# Substitutions at a Nanobody Interface: A Worked Example

The target is methylmalonyl-CoA/ethylmalonyl-CoA epimerase from bacteria.

Target sequence: MIKGIGHIGIFVSDIAAAVESLCKTFDLEMPAIKDVPERSMKVAVIPWGGAALELVEDYSKDGSVAHMVKERGSFIHHFCLVSDNIEADIAKLHDKGAQMATPEPVVGLRGKRIAFIKSGILDDVPIELSEP

Starting nanobody, numbered sequentially along the chain: QVQLVQSGGGLVQAGGSLRLSCAASVRDFGDYLMGWYRQAPGKQRELVADISSSGSTNYADSGKGRFTISRDNAKNTVYLQMNRLKPEDTAVYYCHAIDIYDLSGEAWGQGTQVTVSS

Structure prediction before any mutation:
């Protein structure tokens, strides 16, 4: 069953600066910044109420996400829905005529199993399913 | 394992037009944000335009109003129509694809030279 919104994923150019800016402005506790070198990415999760902000920095040398952030500034990439049974929720989505962009759940940047729903539900806005 | 093969480009006089094409070898072209970047000598690679699978477009200011990006999802191909070309449009143009869900899964075409003479 889908339990609600887990997080909003945001790409930033400098995750240390972004975390400091948000936490200072809104009096939030400073999160850890996790390095995921196999993806050339850094991730920080800022809990906020019942959901979180997931900040991601792409530090790959020629990465297109880094180029997009340079051209556009920070941007919201996706939102995530929490599933207590990801296989069952995927099956229900298939029964509704939705397709998955991720054929099987994979381990995401936070170490949880995730799957993206194919676009078209909200135009090009990616929607992620994640285990808790 | 995405391969992008570019065609088009060349030498053109100022005020002229060129059309760039890029064919993608992918299973599901609709999973990709497609785009064109360019790089002039001594400059960083910059976005020219991109287009989502639903047809939403984004244009950099430098080519806005003169350049049109389009895609043919049946042919797995993205195009850049460049009109009223200026000498400052001279650069190597690169086709780009990124999986909108797997953000580390990008690919670049081989590049093609566009030269605009005055």
């Amino acid at each position: 069953m889908i339990k609600g919104i887990g997080h909003i994923g945001i790409f930033v150019s400098d995750i240390a600066a972004a975390v400091e800016s948000l936490c200072k402005t809104f009096d939030l506790e400073m999160p850890a910044i996790k390095d995921v070198p196999e993806r050339s990415m850094k991730v920080a999760v800022i809990p906020w109420g019942g959901a979180a902000l997931e900040l991601v920095e792409d530090y790959s040398k020629d990465g297109s996400v880094a180029h997009m952030v340079k051209e556009r500034g920070s941007f919201i990439h996706h939102f995530c829905l929490v599933s207590d049974n990801i296989e069952a929720d995927i099956a229900k989505l298939h029964d509704k005529g939705a397709q998955m962009a991720t054929p099987e759940p994979v381990v995401g940047l936070r170490g949880k199993r995730i799957a993206f729903i194919k676009s078209g539900i909200l135009d090009d806005v990616p929607i992620e399913l994640s285990e808790p | 394992q995405v391969q992008l093969v570019q065609s088009g480009g060349g030498l053109v006089q100022a005020g002229g037009s060129l059309r760039l094409s890029c064919a993608a070898s992918v299973r599901d072209f609709g999973d990709y944000l497609m785009g064109w970047y360019r790089q002039a000598p001594g400059k960083q690679r910059e976005l020219v335009a991109d287009i989502s699978s639903s047809g939403s477009t984004n244009y950099a200011d430098s080519g806005k109003g003169r350049f049109t990006i389009s895609r043919d999802n049946a042919k797995n191909t993205v195009y850049l129509q460049m009109n009223r070309l200026k000498p400052e449009d001279t650069a190597v143009y690169y086709c780009h694809a990124i999986d909108i869900y797997d953000l580390s899964g990008e690919a670049w075409g081989q590049g093609t030279q566009v030269t605009v003479s005055s």

Every structure and every binding outcome below was computed with a model; none was measured in the laboratory.

## 1. Ser54His

The first candidate carried Ser54His, in CDR2 of the binder. It came out level with the starting design in the prediction, so the start remained the reference. Ser54 had made a hydrogen bond to the target's Asp124. His54 kept that bond and also packed against Ser119 and Asp123 of the target. The added contact brought no predicted gain, perhaps because the polar link to Asp124 was already in place.

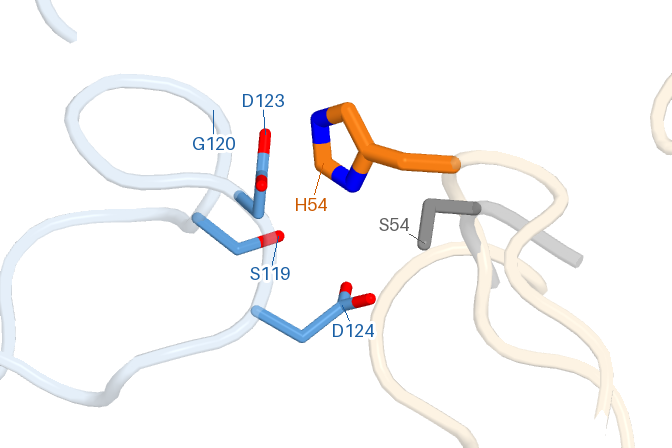
Ser54His, with the old side chain in gray, the new one in orange and the target's Ser119, Gly120, Asp123 and Asp124 in blue. The close-ups each come from a single predicted structure, whose polar contacts are dashed; the text goes by what most predictions agree on, which may be fewer bonds.

## 2. Ser53Gly and Leu103Ile

This candidate combined Ser53Gly in CDR2 with Leu103Ile in CDR3. It underperformed the reference in silico and was set aside. In the reference, binder Ser53 made only slight contact with target Ser119 and Asp124, while binder Leu103 packed against target Phe11, Val65 and His77. The model gave no reliable placement for either new residue. Leucine and isoleucine are equally greasy but branch differently, so shape may have mattered at 103; still, the pair cannot be separated.

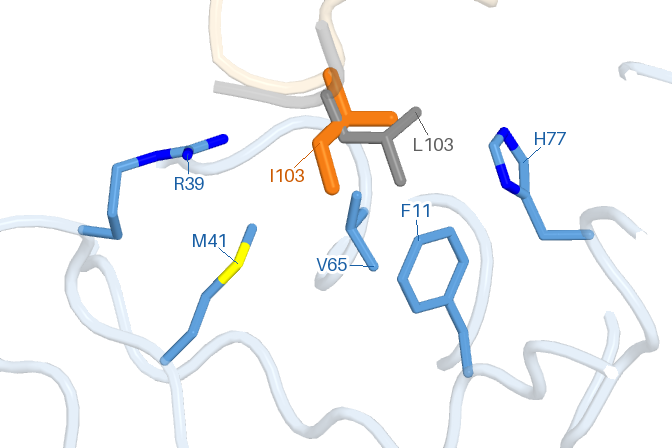
Leu103Ile, shown with Phe11, Arg39, Met41, Val65 and His77 of the target.

## 3. Tyr101Trp

Here the substitution was Tyr101Trp, in CDR3. The prediction put it about even with the reference, which stayed unchanged. Tyr101 had packed on the target's Ala101, Phe116 and Lys118, and its side chain had hydrogen-bonded to the backbone of Ser119. The tryptophan candidate was modelled in a different pose, where Trp101 packed on Phe11, Val65, Leu109 and Phe116 and its backbone bonded to His77. A large aromatic residue could evidently find other nonpolar neighbors, but because the whole pose moved, this was not a like-for-like comparison.

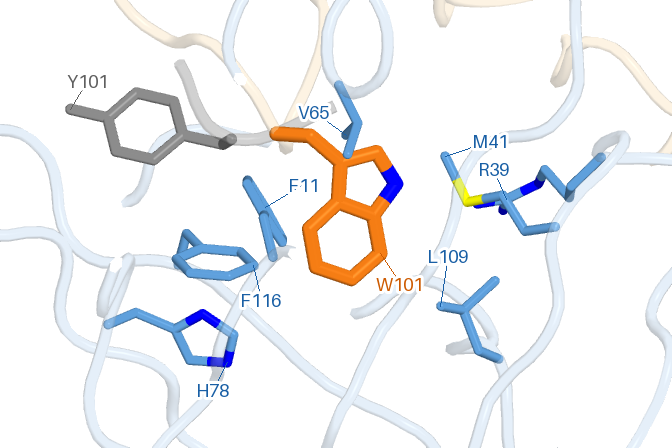
Tyr101Trp, shown with Phe11, Arg39, Met41, Val65, His78, Leu109 and Phe116 of the target.

## 4. Leu33Tyr and Ser54Asp

Two substitutions were made together: Leu33Tyr in CDR1 and Ser54Asp in CDR2. The candidate fell far behind the reference in the prediction and was not carried forward. Leu33 had packed on the target's Met68, and Ser54 had hydrogen-bonded to its Asp124. Neither replacement was placed with confidence. An aspartate at 54 would bring negative charge toward the acidic Asp124, a likely source of trouble, but the share owed to each change is unknown.

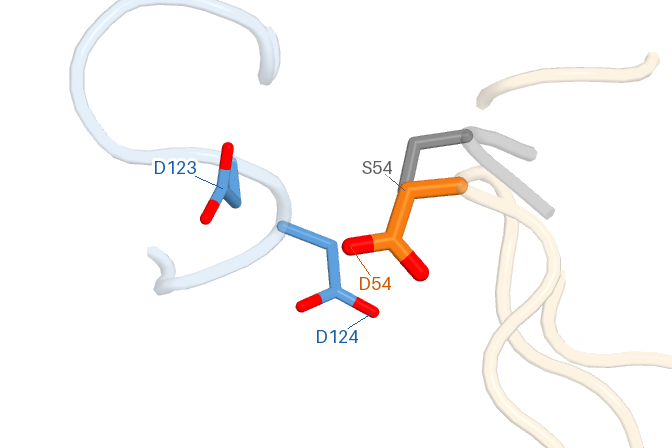
Ser54Asp, shown with Asp123 and Asp124 of the target.

## 5. Asp28Asn

The next candidate had Asp28Asn, in CDR1. Its modelled interaction was weaker than the reference's, and the reference was kept. Asp28 had formed a salt bridge with Lys118 of the target. Asn28 was not confidently positioned, so its own contacts cannot be described. The likely reason for the loss is simple: asparagine is similar in size to aspartate but carries no charge, and cannot form a salt bridge with lysine.

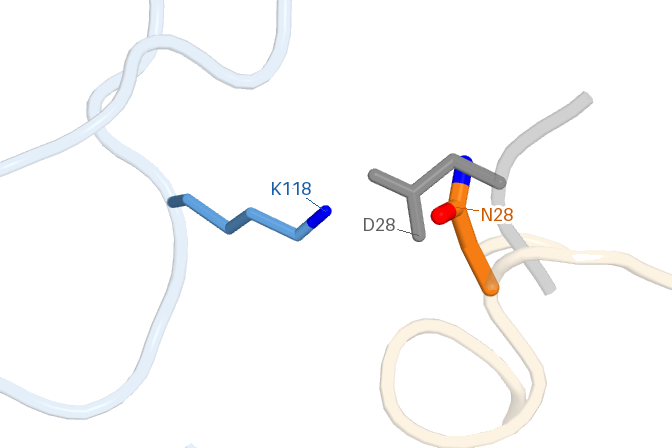
Asp28Asn, shown with Lys118 of the target.

## 6. Asp31Tyr

Asp31Tyr changed another CDR1 residue. This candidate lagged the reference by a wide margin in silico, so it was dropped. Like Asp28, Asp31 had paired with the target's Lys118 through a salt bridge. The model offered no dependable position for Tyr31. Tyrosine is bulky and uncharged, so the substitution probably cost the attraction to lysine while adding size.

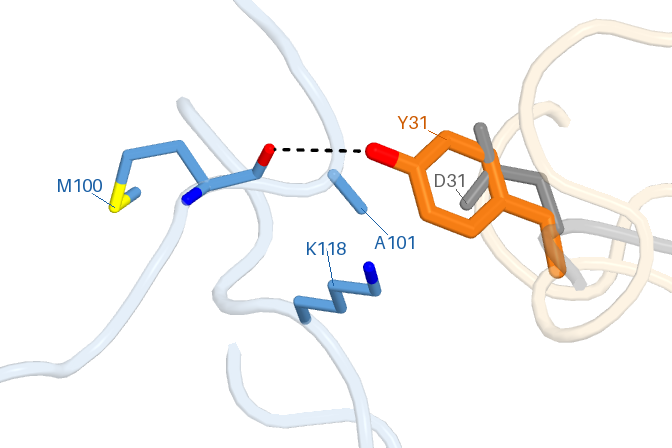
Asp31Tyr, shown with Met100, Ala101 and Lys118 of the target.

## 7. Leu33Met

Leu33Met returned to CDR1, this time as a single substitution. The prediction separated it little, if at all, from the reference, which was retained. Both leucine and methionine packed on Met68 of the target. Elsewhere, binder Leu103 gained packing on target Phe75, while binder His96 lost its packing on target Ser64. Since both side chains at 33 are nonpolar and of similar size, a near-equal result is unsurprising.

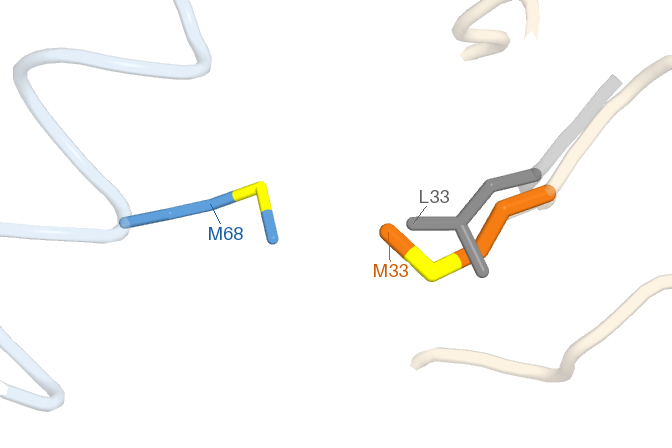
Leu33Met, shown with Met68 of the target.

## 8. Ile98Val

The substitution in this candidate was Ile98Val, in CDR3. It came out ahead in the prediction and became the new reference. Ile98 had made only slight contact with the target's Ser64 and Val65, whereas Val98 packed on Ser64. Around it, binder Ser53 gained a hydrogen bond to Asp124, and Leu103 gained packing on Met68 and a backbone hydrogen bond to Ser64. Packing by Leu33 on Met68 and by His96 on Ser64 was lost. The smaller valine may simply fit better beside Ser64.

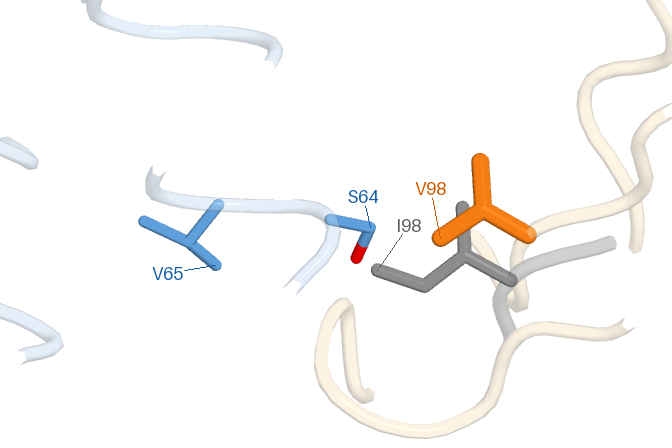
Ile98Val, shown with Ser64 and Val65 of the target.

## 9. Gly105Ile

Gly105Ile was made on the Val98 reference, again in CDR3. It outperformed that reference in silico and replaced it. Neither Gly105 nor Ile105 held a steady contact with the target, and the one recorded change elsewhere was a loss, that of the backbone hydrogen bond from binder Ser54 to target Asp124. The contacts therefore do not explain the gain. An effect within the binder's own loop is possible, but nothing here shows it.

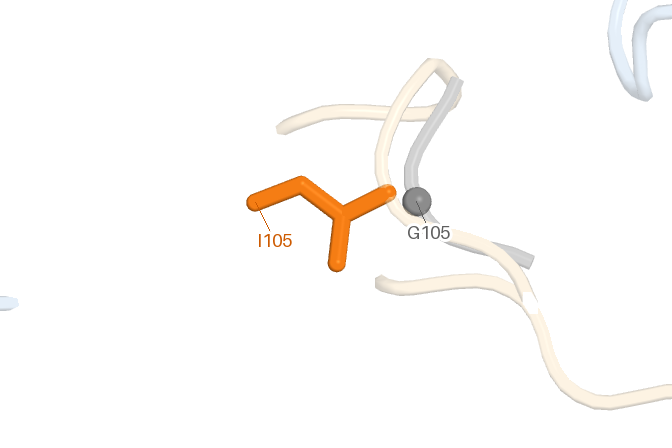
Gly105Ile, with no target residue close enough to be drawn.

## 10. Glu106Asp

This candidate carried Glu106Asp, near the end of CDR3. Its modelled interaction was stronger than the reference's, and it became the new reference. The side chain of Glu106 had hydrogen-bonded to the backbone of target Ser64 and packed on that residue. Asp106 kept both contacts and added a hydrogen bond to the Ser64 side chain. Binder His96 also gained a bond to Ser64, and binder Trp108 packed on His67, while Leu103 lost its backbone bond to Ser64. With the charge unchanged, the shorter side chain probably suits this spot better.

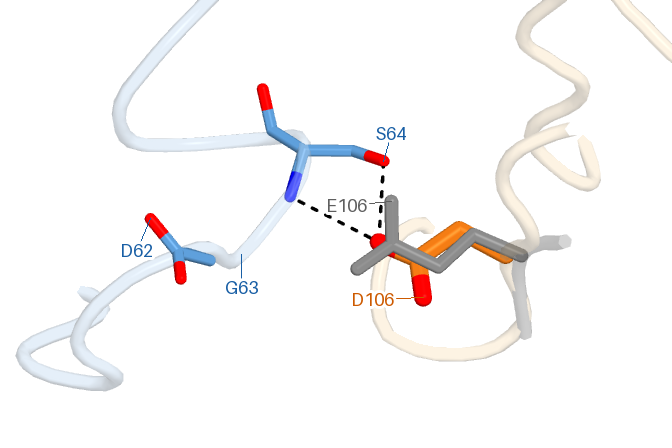
Glu106Asp, shown with Asp62, Gly63 and Ser64 of the target.

## 11. Tyr101Trp, on the new reference

Tyr101Trp was tried again, now alongside Val98, Ile105 and Asp106. This time it fell far behind in the prediction, and the reference stood. Tyr101 still packed on the target's Ala101, Phe116 and Lys118 and bonded to the backbone of Ser119. Trp101 had no trustworthy placement. Tryptophan is larger and lacks tyrosine's hydroxyl, which may matter more in this background, though the earlier even result shows that the penalty depends on context.

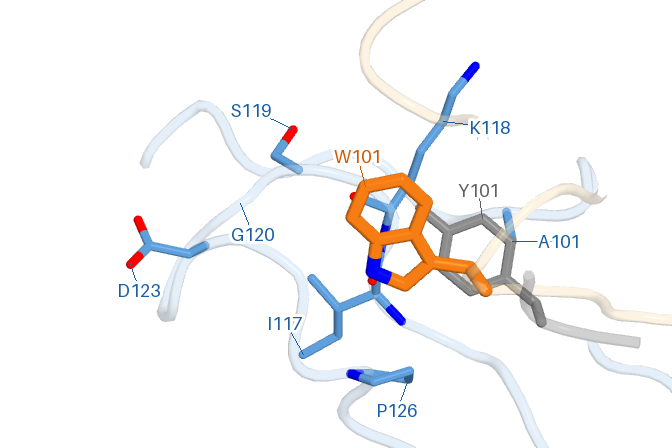
Tyr101Trp, shown with Ala101, Ile117, Lys118, Ser119, Gly120, Asp123 and Pro126 of the target.

## 12. Asp106Asn

Position 106 was revisited with Asp106Asn. The candidate underperformed the reference in silico and was not adopted. Asp106 had bonded to both the backbone and the side chain of target Ser64 while packing on it. Asn106 kept the packing and the side-chain bond but lost the one to the backbone. The two residues are nearly the same size, so the missing negative charge is the probable cause.

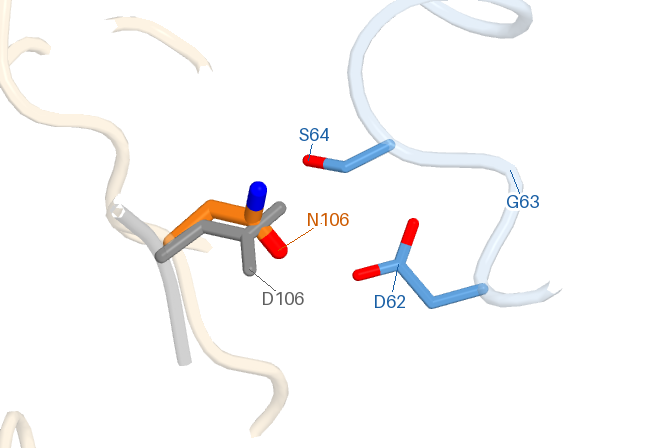
Asp106Asn, shown with Asp62, Gly63 and Ser64 of the target.

## 13. Val98Ile

Val98Ile restored the starting residue at 98 within the current reference. The modelled interaction became weaker, and Val98 was kept. Val98 had packed on the target's Ser64; Ile98 packed on both Ser64 and Met68. Yet binder Asp102 lost its salt bridge with Arg39, and binder Leu103 lost its packing on Met68. The slightly larger isoleucine may have gained its own contact at its neighbors' expense.

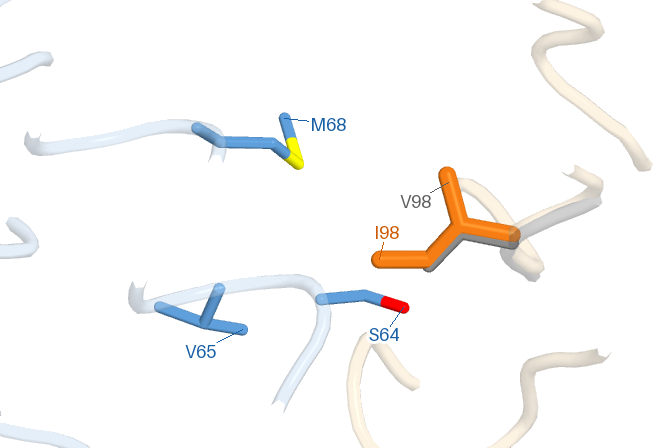
Val98Ile, shown with Ser64, Val65 and Met68 of the target.

## 14. Asp50Arg and Ile100Asp

This candidate paired Asp50Arg in CDR2 with Ile100Asp in CDR3. It trailed the reference by a large margin in the prediction and was rejected. In that reference, Asp50 lay only loosely against the target's Arg72, and the backbone of Ile100 hydrogen-bonded to His77. Neither new residue was confidently placed. Arginine at 50 would set positive charge near the positive Arg72, a plausible problem, but the two effects cannot be told apart.

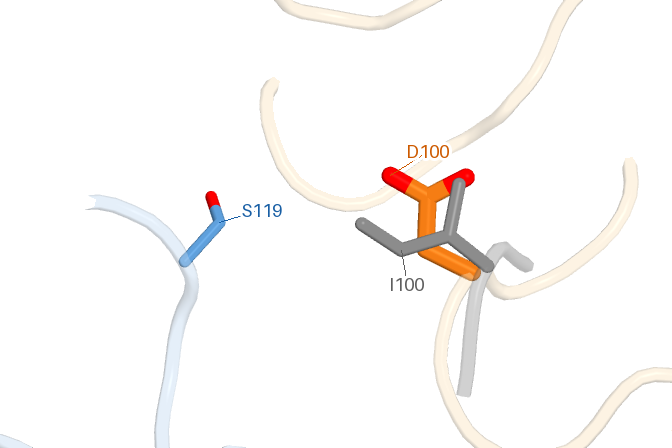
Ile100Asp, shown with Ser119 of the target.

## 15. Ser52Thr and Ser104Thr

Ser52Thr in CDR2 was combined with Ser104Thr in CDR3. The pair came out ahead of the reference in the prediction and was carried forward. Ser52 had hydrogen-bonded to target Asp124; Thr52 kept the bond and packed on the same residue. Ser104 had bonded to target Arg39, but Thr104 only grazed Arg39, Met41 and Asp58. Threonine's extra methyl group may account for the added packing at 52, though no single-substitution candidate showed which change brought the gain.

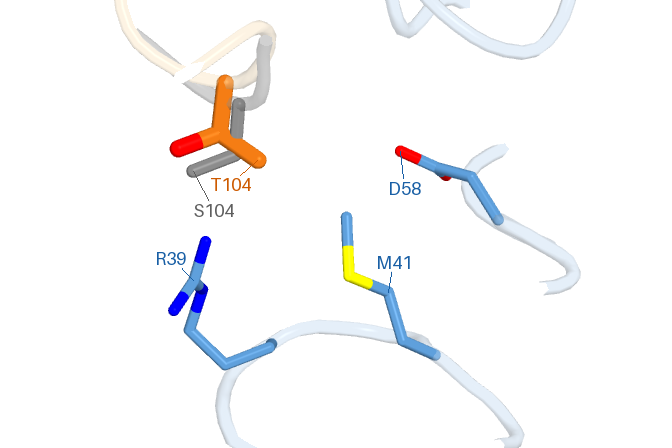
Ser104Thr, shown with Arg39, Met41 and Asp58 of the target.

## 16. Tyr101Val

Tyr101Val was made on the updated reference. It fell well short of that reference in silico and was discarded. Tyr101 had packed on the target's Ala101, Phe116 and Lys118 and bonded to both the backbone and side chain of Ser119. Val101 still packed on Ala101 and Phe116, and its backbone bonded to His77, but the Ser119 bonds disappeared. Binder Ile100 gained packing on Asp124, while contacts from Val98 to Ser64, Asp102 to Arg39 and Asp106 to the Ser64 backbone were lost. Valine has neither the ring nor the hydroxyl of tyrosine, which probably explains much of the deficit.

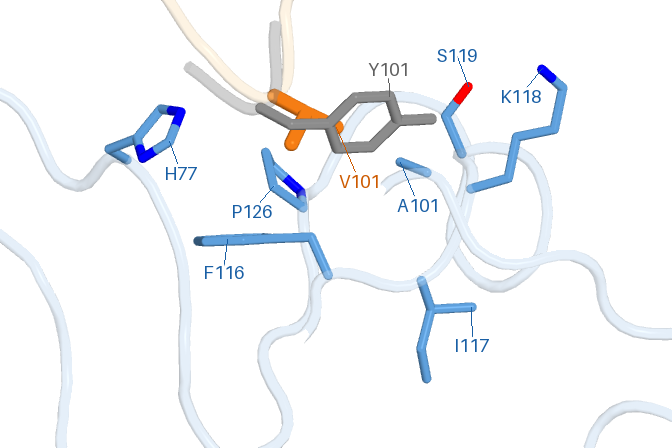
Tyr101Val, shown with His77, Ala101, Phe116, Ile117, Lys118, Ser119 and Pro126 of the target.

## 17. Leu33Asn and Thr52Asp

Leu33Asn in CDR1 was joined with Thr52Asp in CDR2. The candidate was far behind in the prediction, leaving the reference in place. Leu33 had touched target Met68 and Arg72 only lightly, and Asn33 held no steady contact. Thr52 had bonded to and packed on target Asp124, whereas Asp52 put a like charge close to it. Binder Asp106 also lost its bond to the Ser64 backbone. Repulsion at Asp124 is a likely contributor, but the substitutions were not tested apart.

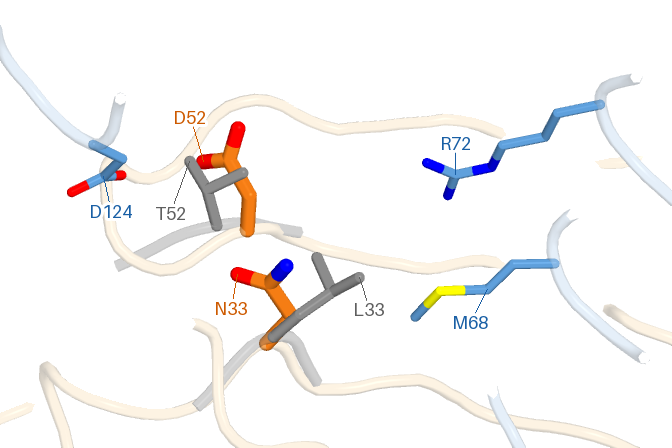
Leu33Asn and Thr52Asp, shown with Met68, Arg72 and Asp124 of the target.

## The final design

The best design overall was the candidate with Ser52Thr and Ser104Thr, which also carried Ile98Val, Gly105Ile and Glu106Asp. It was predicted to bind far better than the start.

Final nanobody sequence: QVQLVQSGGGLVQAGGSLRLSCAASVRDFGDYLMGWYRQAPGKQRELVADITSSGSTNYADSGKGRFTISRDNAKNTVYLQMNRLKPEDTAVYYCHAVDIYDLTIDAWGQGTQVTVSS

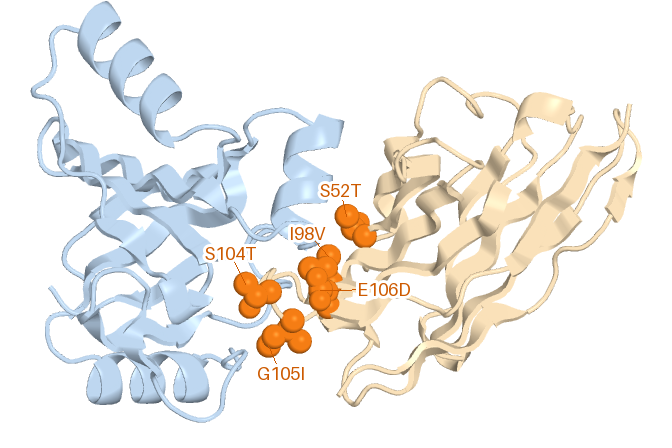
The whole final complex, with the target in pale blue, the binder in pale orange and the side chains that differ from the start as orange spheres.

## What this target wants from a binder

The predictions favor acidic side chains facing the target's basic residues. Asp28 and Asp31 both pair with Lys118, and replacing either weakened the modelled interaction. Asp102 pairs with Arg39 and Asp50 with Arg72, though 102 was never varied and 50 changed only alongside 100.

Near the target's Asp124, small polar side chains look suitable: threonine at 52, serine or histidine at 54. Aspartate is best avoided at both, with the caution that each was tested only in a pair.

Around Ser64, a compact acid at 106 is favored over glutamate or asparagine, and valine at 98 over isoleucine, a preference seen in both directions.

Tyrosine is the safest choice at 101, where it combines packing on Ala101, Phe116 and Lys118 with bonds to Ser119. Valine did badly there, and tryptophan's result varied with the background. Leucine at 103 fills a largely nonpolar site formed by Phe11, Val65, Met68, Phe75 and His77; isoleucine is doubtful, having been tried only in a pair. Position 33 accepts leucine or methionine, while tyrosine and asparagine appeared only in pairs that did poorly. Isoleucine at 105 is favored too, for reasons the contacts do not reveal.